User: The target is a DUF3291 domain-containing protein from Leifsonia, possibly just one domain of it.

Target sequence: MGAWHPVTNAQASEWLLRQGTLGGPYAVVRRFAFGDPNRPDVWFRVVTWAPTSEGRELIGWCRTLEAAAAAGWDFRCAEESWRHHLAAKRVDAASMARQRPPASELVRFYRAALRRRPSGSTMDRTPSGRRT

Starting minibinder: MSNRLNIIYQKLKGGKIKVYVFRFRKNKSSFDLLFRLLGKAELIIRKNSYSLKIKKIKKSNKKIKKILKEEAKEIVKEYRSQ

Computed backbone of the complex, before any changes:
Amino acid sequence: MGAWHPVTNAQASEWLLRQGTLGGPYAVVRRFAFGDPNRPDVWFRVVTWAPTSEGRELIGWCRTLEAAAAAGWDFRCAEESWRHHLAAKRVDAASMARQRPPASELVRFYRAALRRRPSGSTMDRTPSGRRT
Amino acid sequence: MSNRLNIIYQKLKGGKIKVYVFRFRKNKSSFDLLFRLLGKAELIIRKNSYSLKIKKIKKSNKKIKKILKEEAKEIVKEYRSQ
Repeated sequence: MGAWHPVTNAQASEWLLRQGTLGGPYAVVRRFAFGDPNRPDVWFRVVTWAPTSEGRELIGWCRTLEAAAAAGWDFRCAEESWRHHLAAKRVDAASMARQRPPASELVRFYRAALRRRPSGSTMDRTPSGRRT
Repeated sequence: MSNRLNIIYQKLKGGKIKVYVFRFRKNKSSFDLLFRLLGKAELIIRKNSYSLKIKKIKKSNKKIKKILKEEAKEIVKEYRSQ
């Protein structure tokens, strides 16, 4: 497979993530085993998807496939959120692509923003009631 | 994101592809996502045909089976284009 990492050929070590029928893959996860083959240090690398490996950006390294898949999904959400933000400022698509932070930073910013969300937002809104 | 149903698939030798449908569950008090497997299938791609074997995970779910069948068509198109 010329477009993906050559460490293992088209093997069980690589997974593609895609969002239902919304288009092609958005991330690629690959398993790596480092150190002693009898006691390997196993990591899952998640990168953005692109037609060639040169166009793929590192999202992060994770201990499990599930965590890597979650990181890939966070990137998908962060990218859509960022794109939506710039569209609200009327920035054209080409400028939006060139202004985007690196994928790992975009995910970091997105995750930090989620932690700042109010947990009790449903209790602070009182309807404007009329008293007679 | 309106649709949190996701596909992860793994290319194997001989045109065999393992396909999984899953959902991330958002925790309101946390940014952590929970991975919930909803379906799995085995897709075998041949020169002029393909077969899809849907694996039973839990009670039959027509929506997940439909998604697997549609995604199989897209995966086959991708595989054959390159």

Model: All structures and binding outcomes here are computed predictions, with nothing measured experimentally.

User: What does F24E do? The binder's Phe24, in its second strand, rests against the target's Ala69, Ala70 and Trp73.

Model: It is predicted to be severely damaging. The model cannot place the binder reliably, probably because a charged carboxylate is a poor substitute for a ring on this nonpolar helix face. The starting sequence remains the working design.

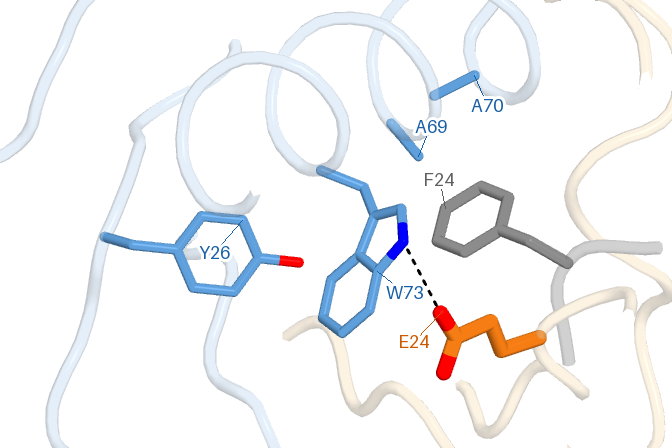
F24E beside the target's Ala69, Ala70 and Trp73, with the old side chain gray, the new one orange and target residues blue. Only one of the repeated predictions is pictured each time, with dashes for its possible hydrogen bonds; the discussion ignores those that don't recur across predictions.

User: In the binder's first strand, Asn6 hydrogen-bonds to the target's Tyr26 and touches Trp73. What about N6V?

Model: Predicted binding is much weaker, and the edit is dropped. No dependable complex emerges. Valine cannot make that hydrogen bond, which may matter in this particular sequence.

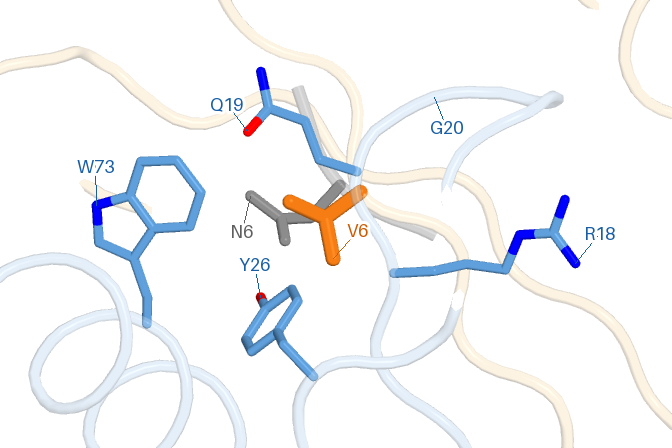
N6V with the target's Tyr26 and Trp73.

User: Ile75, in the binder's helix, only grazes the target's Arg18. How does I75D fare?

Model: The variant is less likely to bind, by the model, so Ile75 stays. The binder shifts, and Asp75 hydrogen-bonds to the target's His5 and touches Val7. Other contacts form too, but the binder's Glu78 loses its salt bridge to Arg18, which may outweigh them.

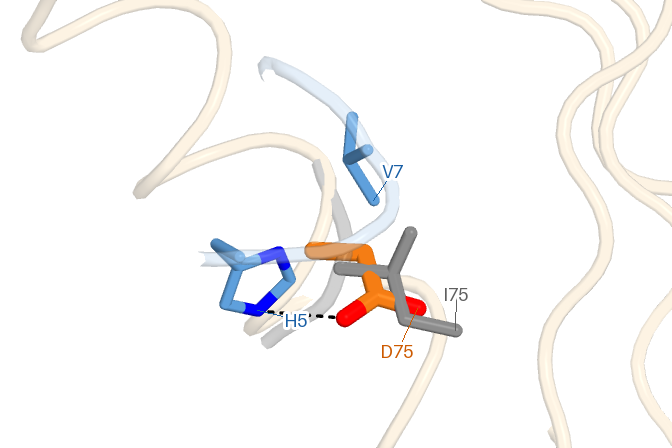
I75D near the target's His5 and Val7, with the old binder overlaid on the new pose.

User: The binder's loop residue Phe31 lies against the target's Arg111 and Arg115. What happens with F31P?

Model: This is predicted to be damaging and is set aside. The binder's position becomes uncertain. Proline restricts the backbone, so the cost could come from a distorted loop rather than the missing aromatic ring.

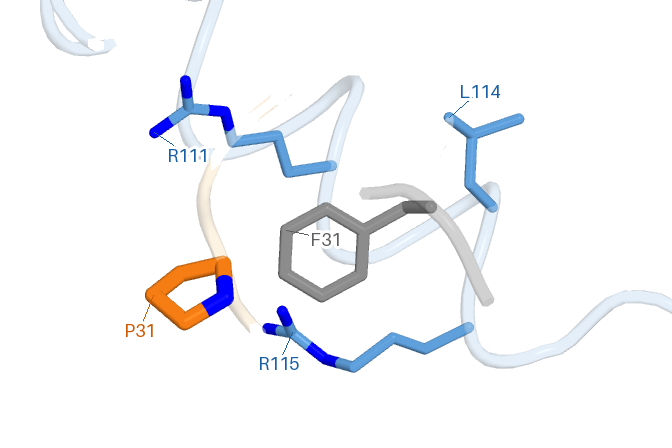
F31P by the target's Arg111 and Arg115, with the variant overlaid on the earlier pose.

User: And F35H? Phe35, in the binder's third strand, touches the target's Glu66.

Model: It is predicted to be tolerated, with no gain to carry forward. His35 has no lasting target contact. In a shifted pose, the binder's Arg25 makes a backbone hydrogen bond with the target's Trp73, and its Lys26 pairs with the target's Glu80, perhaps compensating.

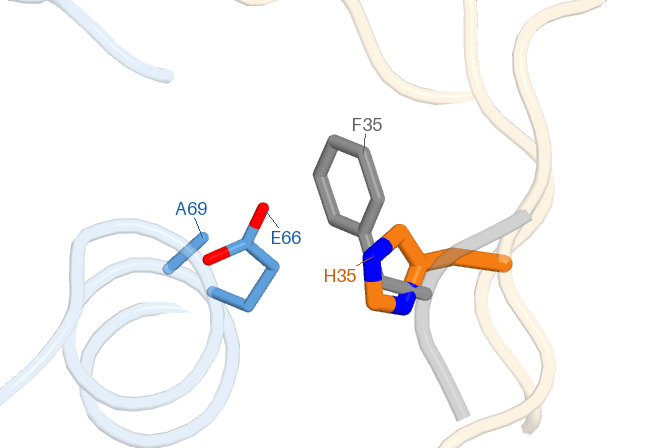
F35H beside the target's Glu66 and Ala69.

User: Gln10, in the binder's first strand, sits against the target's Ala12 and Trp15. What does Q10M give?

Model: The variant is predicted to bind more weakly, so glutamine stays. There is no trustworthy pose to inspect. Methionine has similar reach but lacks the amide, suggesting that polarity is useful here.

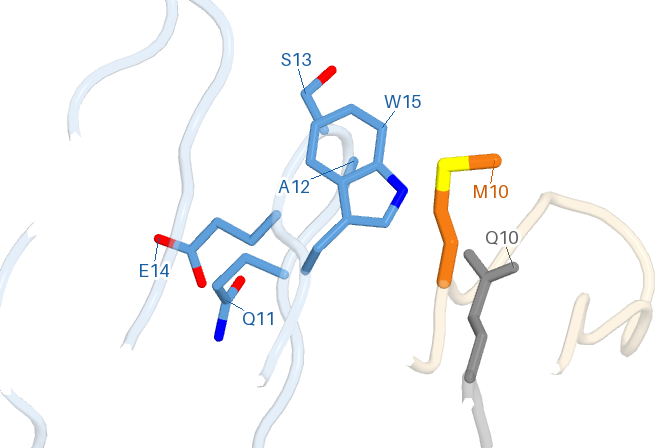
Q10M with the target's Ala12 and Trp15.

User: What if N6T replaces the binder asparagine that contacts the target's Tyr26 and Trp73?

Model: The model makes binding far less likely, and the working design is unchanged. The complex is again uncertain. Threonine's hydroxyl may be too close to the backbone to stand in for the amide in this setting.

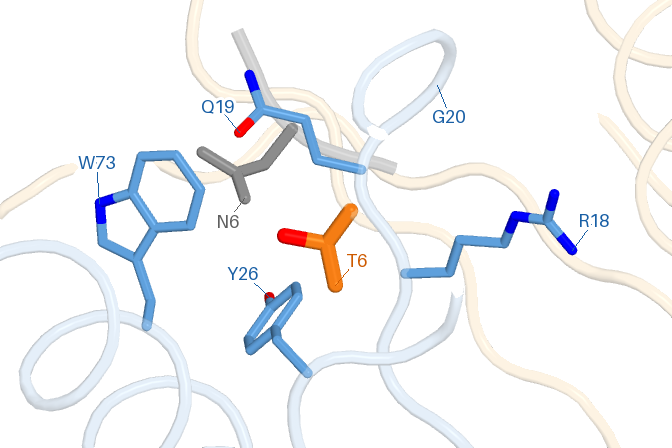
N6T near the target's Tyr26 and Trp73.

User: How about Q10L, at the binder glutamine touching the target's Ala12 and Trp15?

Model: Predicted binding is far weaker, and leucine is rejected. No reliable arrangement appears. Both nonpolar replacements fare worse than glutamine, and leucine's branched shape may fit especially poorly.

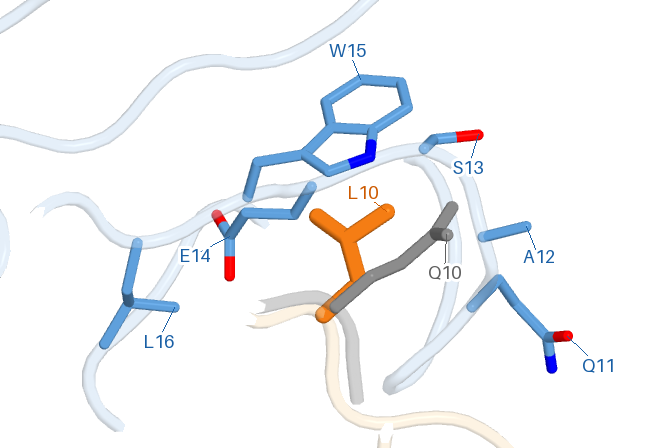
Q10L by the target's Ala12 and Trp15, with the variant overlaid on the earlier pose.

User: Lys28, in a binder loop, has no persistent contact with the target. What comes of K28Q?

Model: Predicted binding is about the same, so lysine stays. Gln28 makes no lasting contact either, which probably explains the indifference. As the pose shifts, the binder's Met1 meets the target's Arg76, while its Tyr9 leaves the target's Arg18.

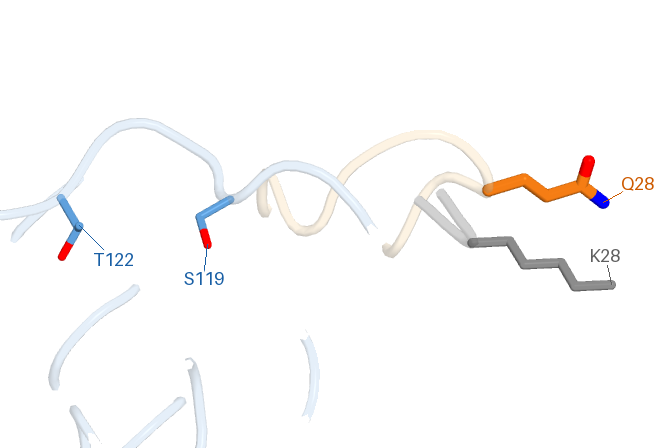
K28Q with the target's Ser119 and Thr122.

User: The binder's Ile8, in the first strand, nestles against the target's Trp15, Leu17 and Leu65. What does I8M do?

Model: It is predicted to be advantageous and enters the working design. The pose shifts, and Met8 touches the same residues. The contacts alone do not explain the gain, though a flexible, unbranched side chain may fit this hydrophobic patch better.

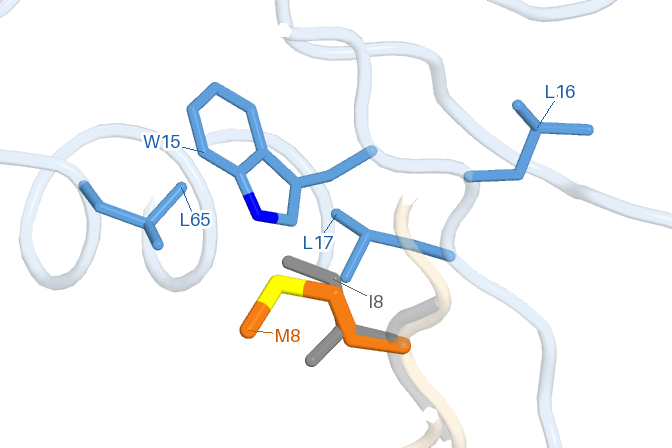
I8M among the target's Trp15, Leu17 and Leu65.

User: The binder's Phe31 now just brushes the target's Arg111. What about F31G?

Model: The model predicts little change, and the edit is not kept. The binder moves, and Gly31 has no stable contact. The ring seems dispensable here, consistent with proline's earlier cost arising from backbone restriction.

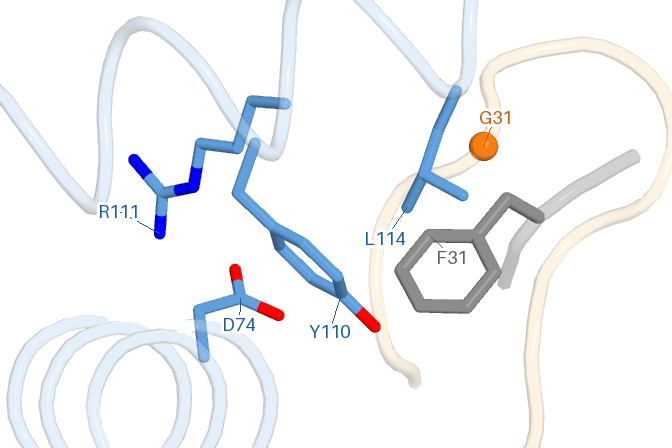
F31G near the target's Arg111 and Leu114.

User: With Met8 in place, the binder's Asn6 still hydrogen-bonds to the target's Tyr26 and touches Trp73. How does N6I do?

Model: It is predicted to be highly damaging, so Asn6 remains. The model finds no convincing placement. Isoleucine removes the hydrogen bond and adds bulk, and either could be costly in this background.

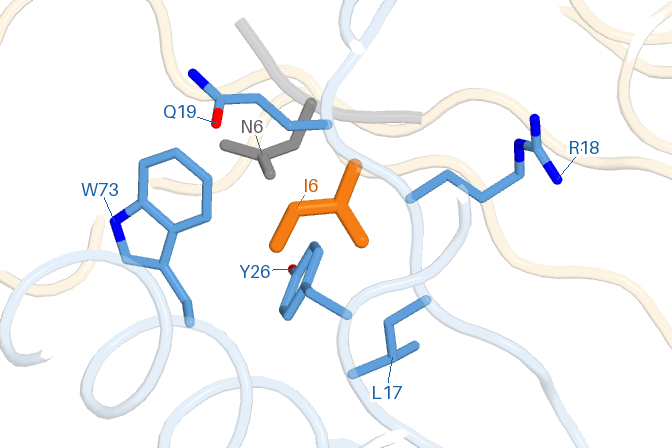
N6I with the target's Leu17, Tyr26 and Trp73.

User: What does F24Y do to the binder ring lying on the target's Ala69, Ala70 and Trp73?

Model: Tyrosine is predicted to be tolerated, without displacing the working design. In a shifted pose, it touches Ala69 and Trp73 and hydrogen-bonds to Ala69's backbone, while the binder's Glu71 loses its hydrogen bond to the target's Thr21. Keeping an aromatic ring probably preserves the important packing.

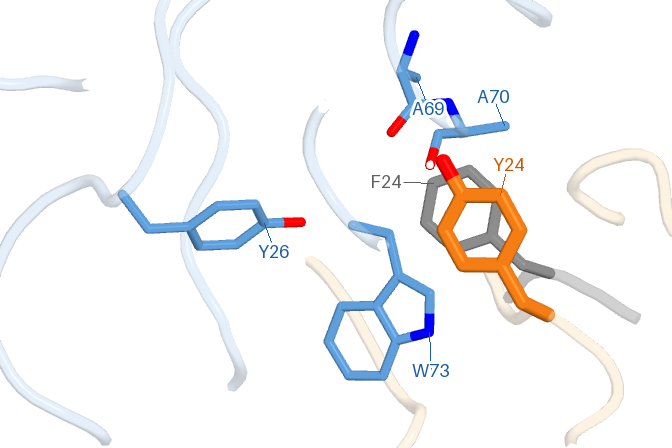
F24Y against the target's Ala69, Ala70 and Trp73.

User: And F24R, replacing that same ring on the target's Ala69, Ala70 and Trp73?

Model: That variant is predicted to bind more weakly, and Phe24 stays. The pose shifts, with Arg24 touching Trp73 and forming a salt bridge to the target's Asp74, but leaving the alanines. The binder's Phe22 also loses the target's Leu17. The charge pair apparently cannot replace the nonpolar packing.

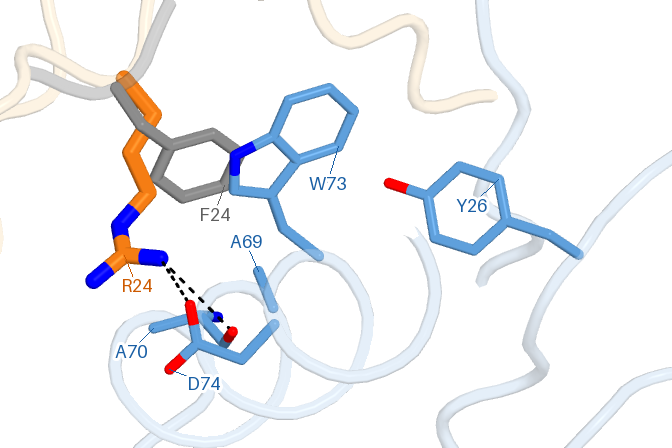
F24R with the target's Trp73 and Asp74.

User: Glu71, in the binder's helix, forms a salt bridge with the target's Arg18 and lies against Thr21, hydrogen-bonding to its backbone. What happens with E71A?

Model: Predicted binding is much stronger, and Ala71 joins Met8 in the working design. Alanine only skims Thr21. The binder's Glu78 gains contact with the target's Pro25, while its Ile7 stops packing on Arg18. These contacts do not explain so large a gain. Possibly glutamate crowds the site or costs too much to strip of water, and alanine also favors a helix.

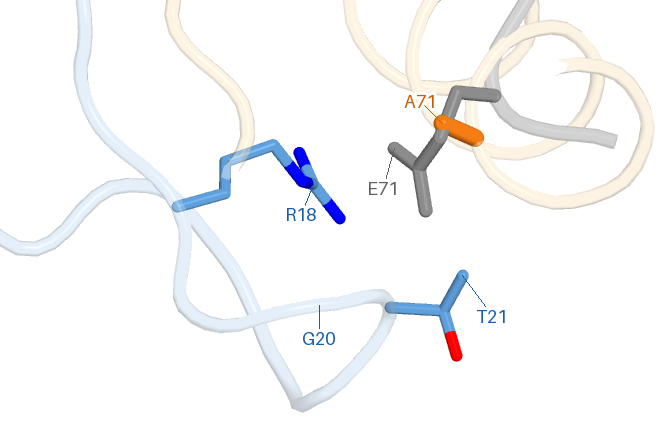
E71A beside the target's Arg18, Gly20 and Thr21.

User: What does N6V do alongside I8M/E71A? The binder's Asn6 hydrogen-bonds to the target's Tyr26 and touches Trp73.

Model: Here the variant is predicted to bind more tightly, and it becomes the working design. Val6 packs against the target's Leu17 and Trp73, while the binder's Phe22 loses Leu17 and its Glu78 loses the target's Pro25. The same edit is predicted to be very damaging in the starting sequence, so I8M, E71A or both may let nonpolar packing replace the hydrogen bond. These steps do not separate those possibilities.

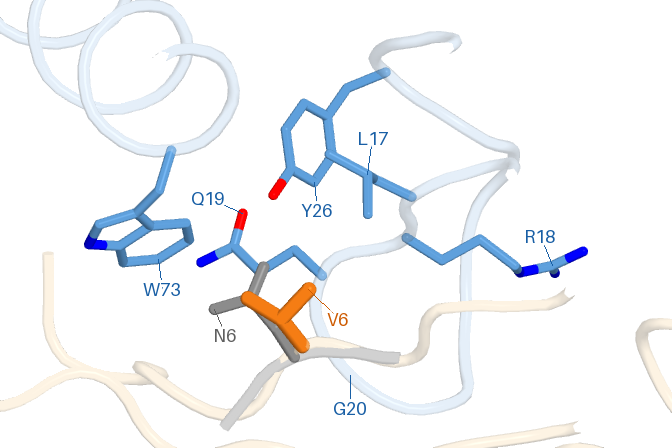
N6V with the target's Leu17, Tyr26 and Trp73.

User: Which design comes out best overall?

Model: The one carrying N6V/I8M/E71A. Its predicted binding is far stronger than the starting design's, and its interface is modelled with confidence.

Final sequence: MSNRLVIMYQKLKGGKIKVYVFRFRKNKSSFDLLFRLLGKAELIIRKNSYSLKIKKIKKSNKKIKKILKEAAKEIVKEYRSQ

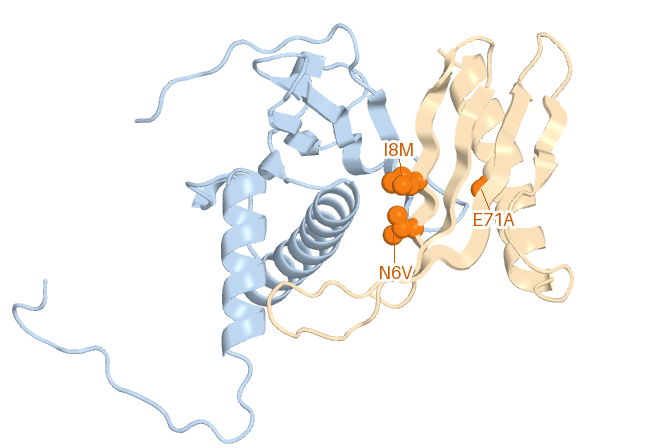
The final complex, with the target pale blue, the binder pale orange and the side chains changed by N6V/I8M/E71A as orange spheres.

User: What does this target want from a binder?

Model: The predictions favor a strand running along the target's own, with backbone hydrogen bonds from binder Leu5, Ile7 and Tyr9 to target Gly20, Arg18 and Leu16, respectively. Binder position 8 does better with methionine than isoleucine against the target's Trp15, Leu17 and Leu65, and position 10 prefers glutamine beside Trp15. Position 6 favors valine against Leu17 and Trp73 once Met8 and Ala71 are present, but otherwise asparagine beats every replacement tried.

Binder position 24 needs an aromatic ring, phenylalanine or tyrosine, on the target's helix at Ala69 and Trp73. In the binder's helix, the predictions favor a small alanine at 71 and keeping Glu78 paired with the target's Arg18. Binder positions 28, 31 and 35 appear more forgiving.

The model disfavors charge at binder position 24, methionine or leucine at 10, proline at 31 and aspartate at 75. A salt bridge does not guarantee better predicted binding, and an edit's value can reverse when the rest of the binder changes.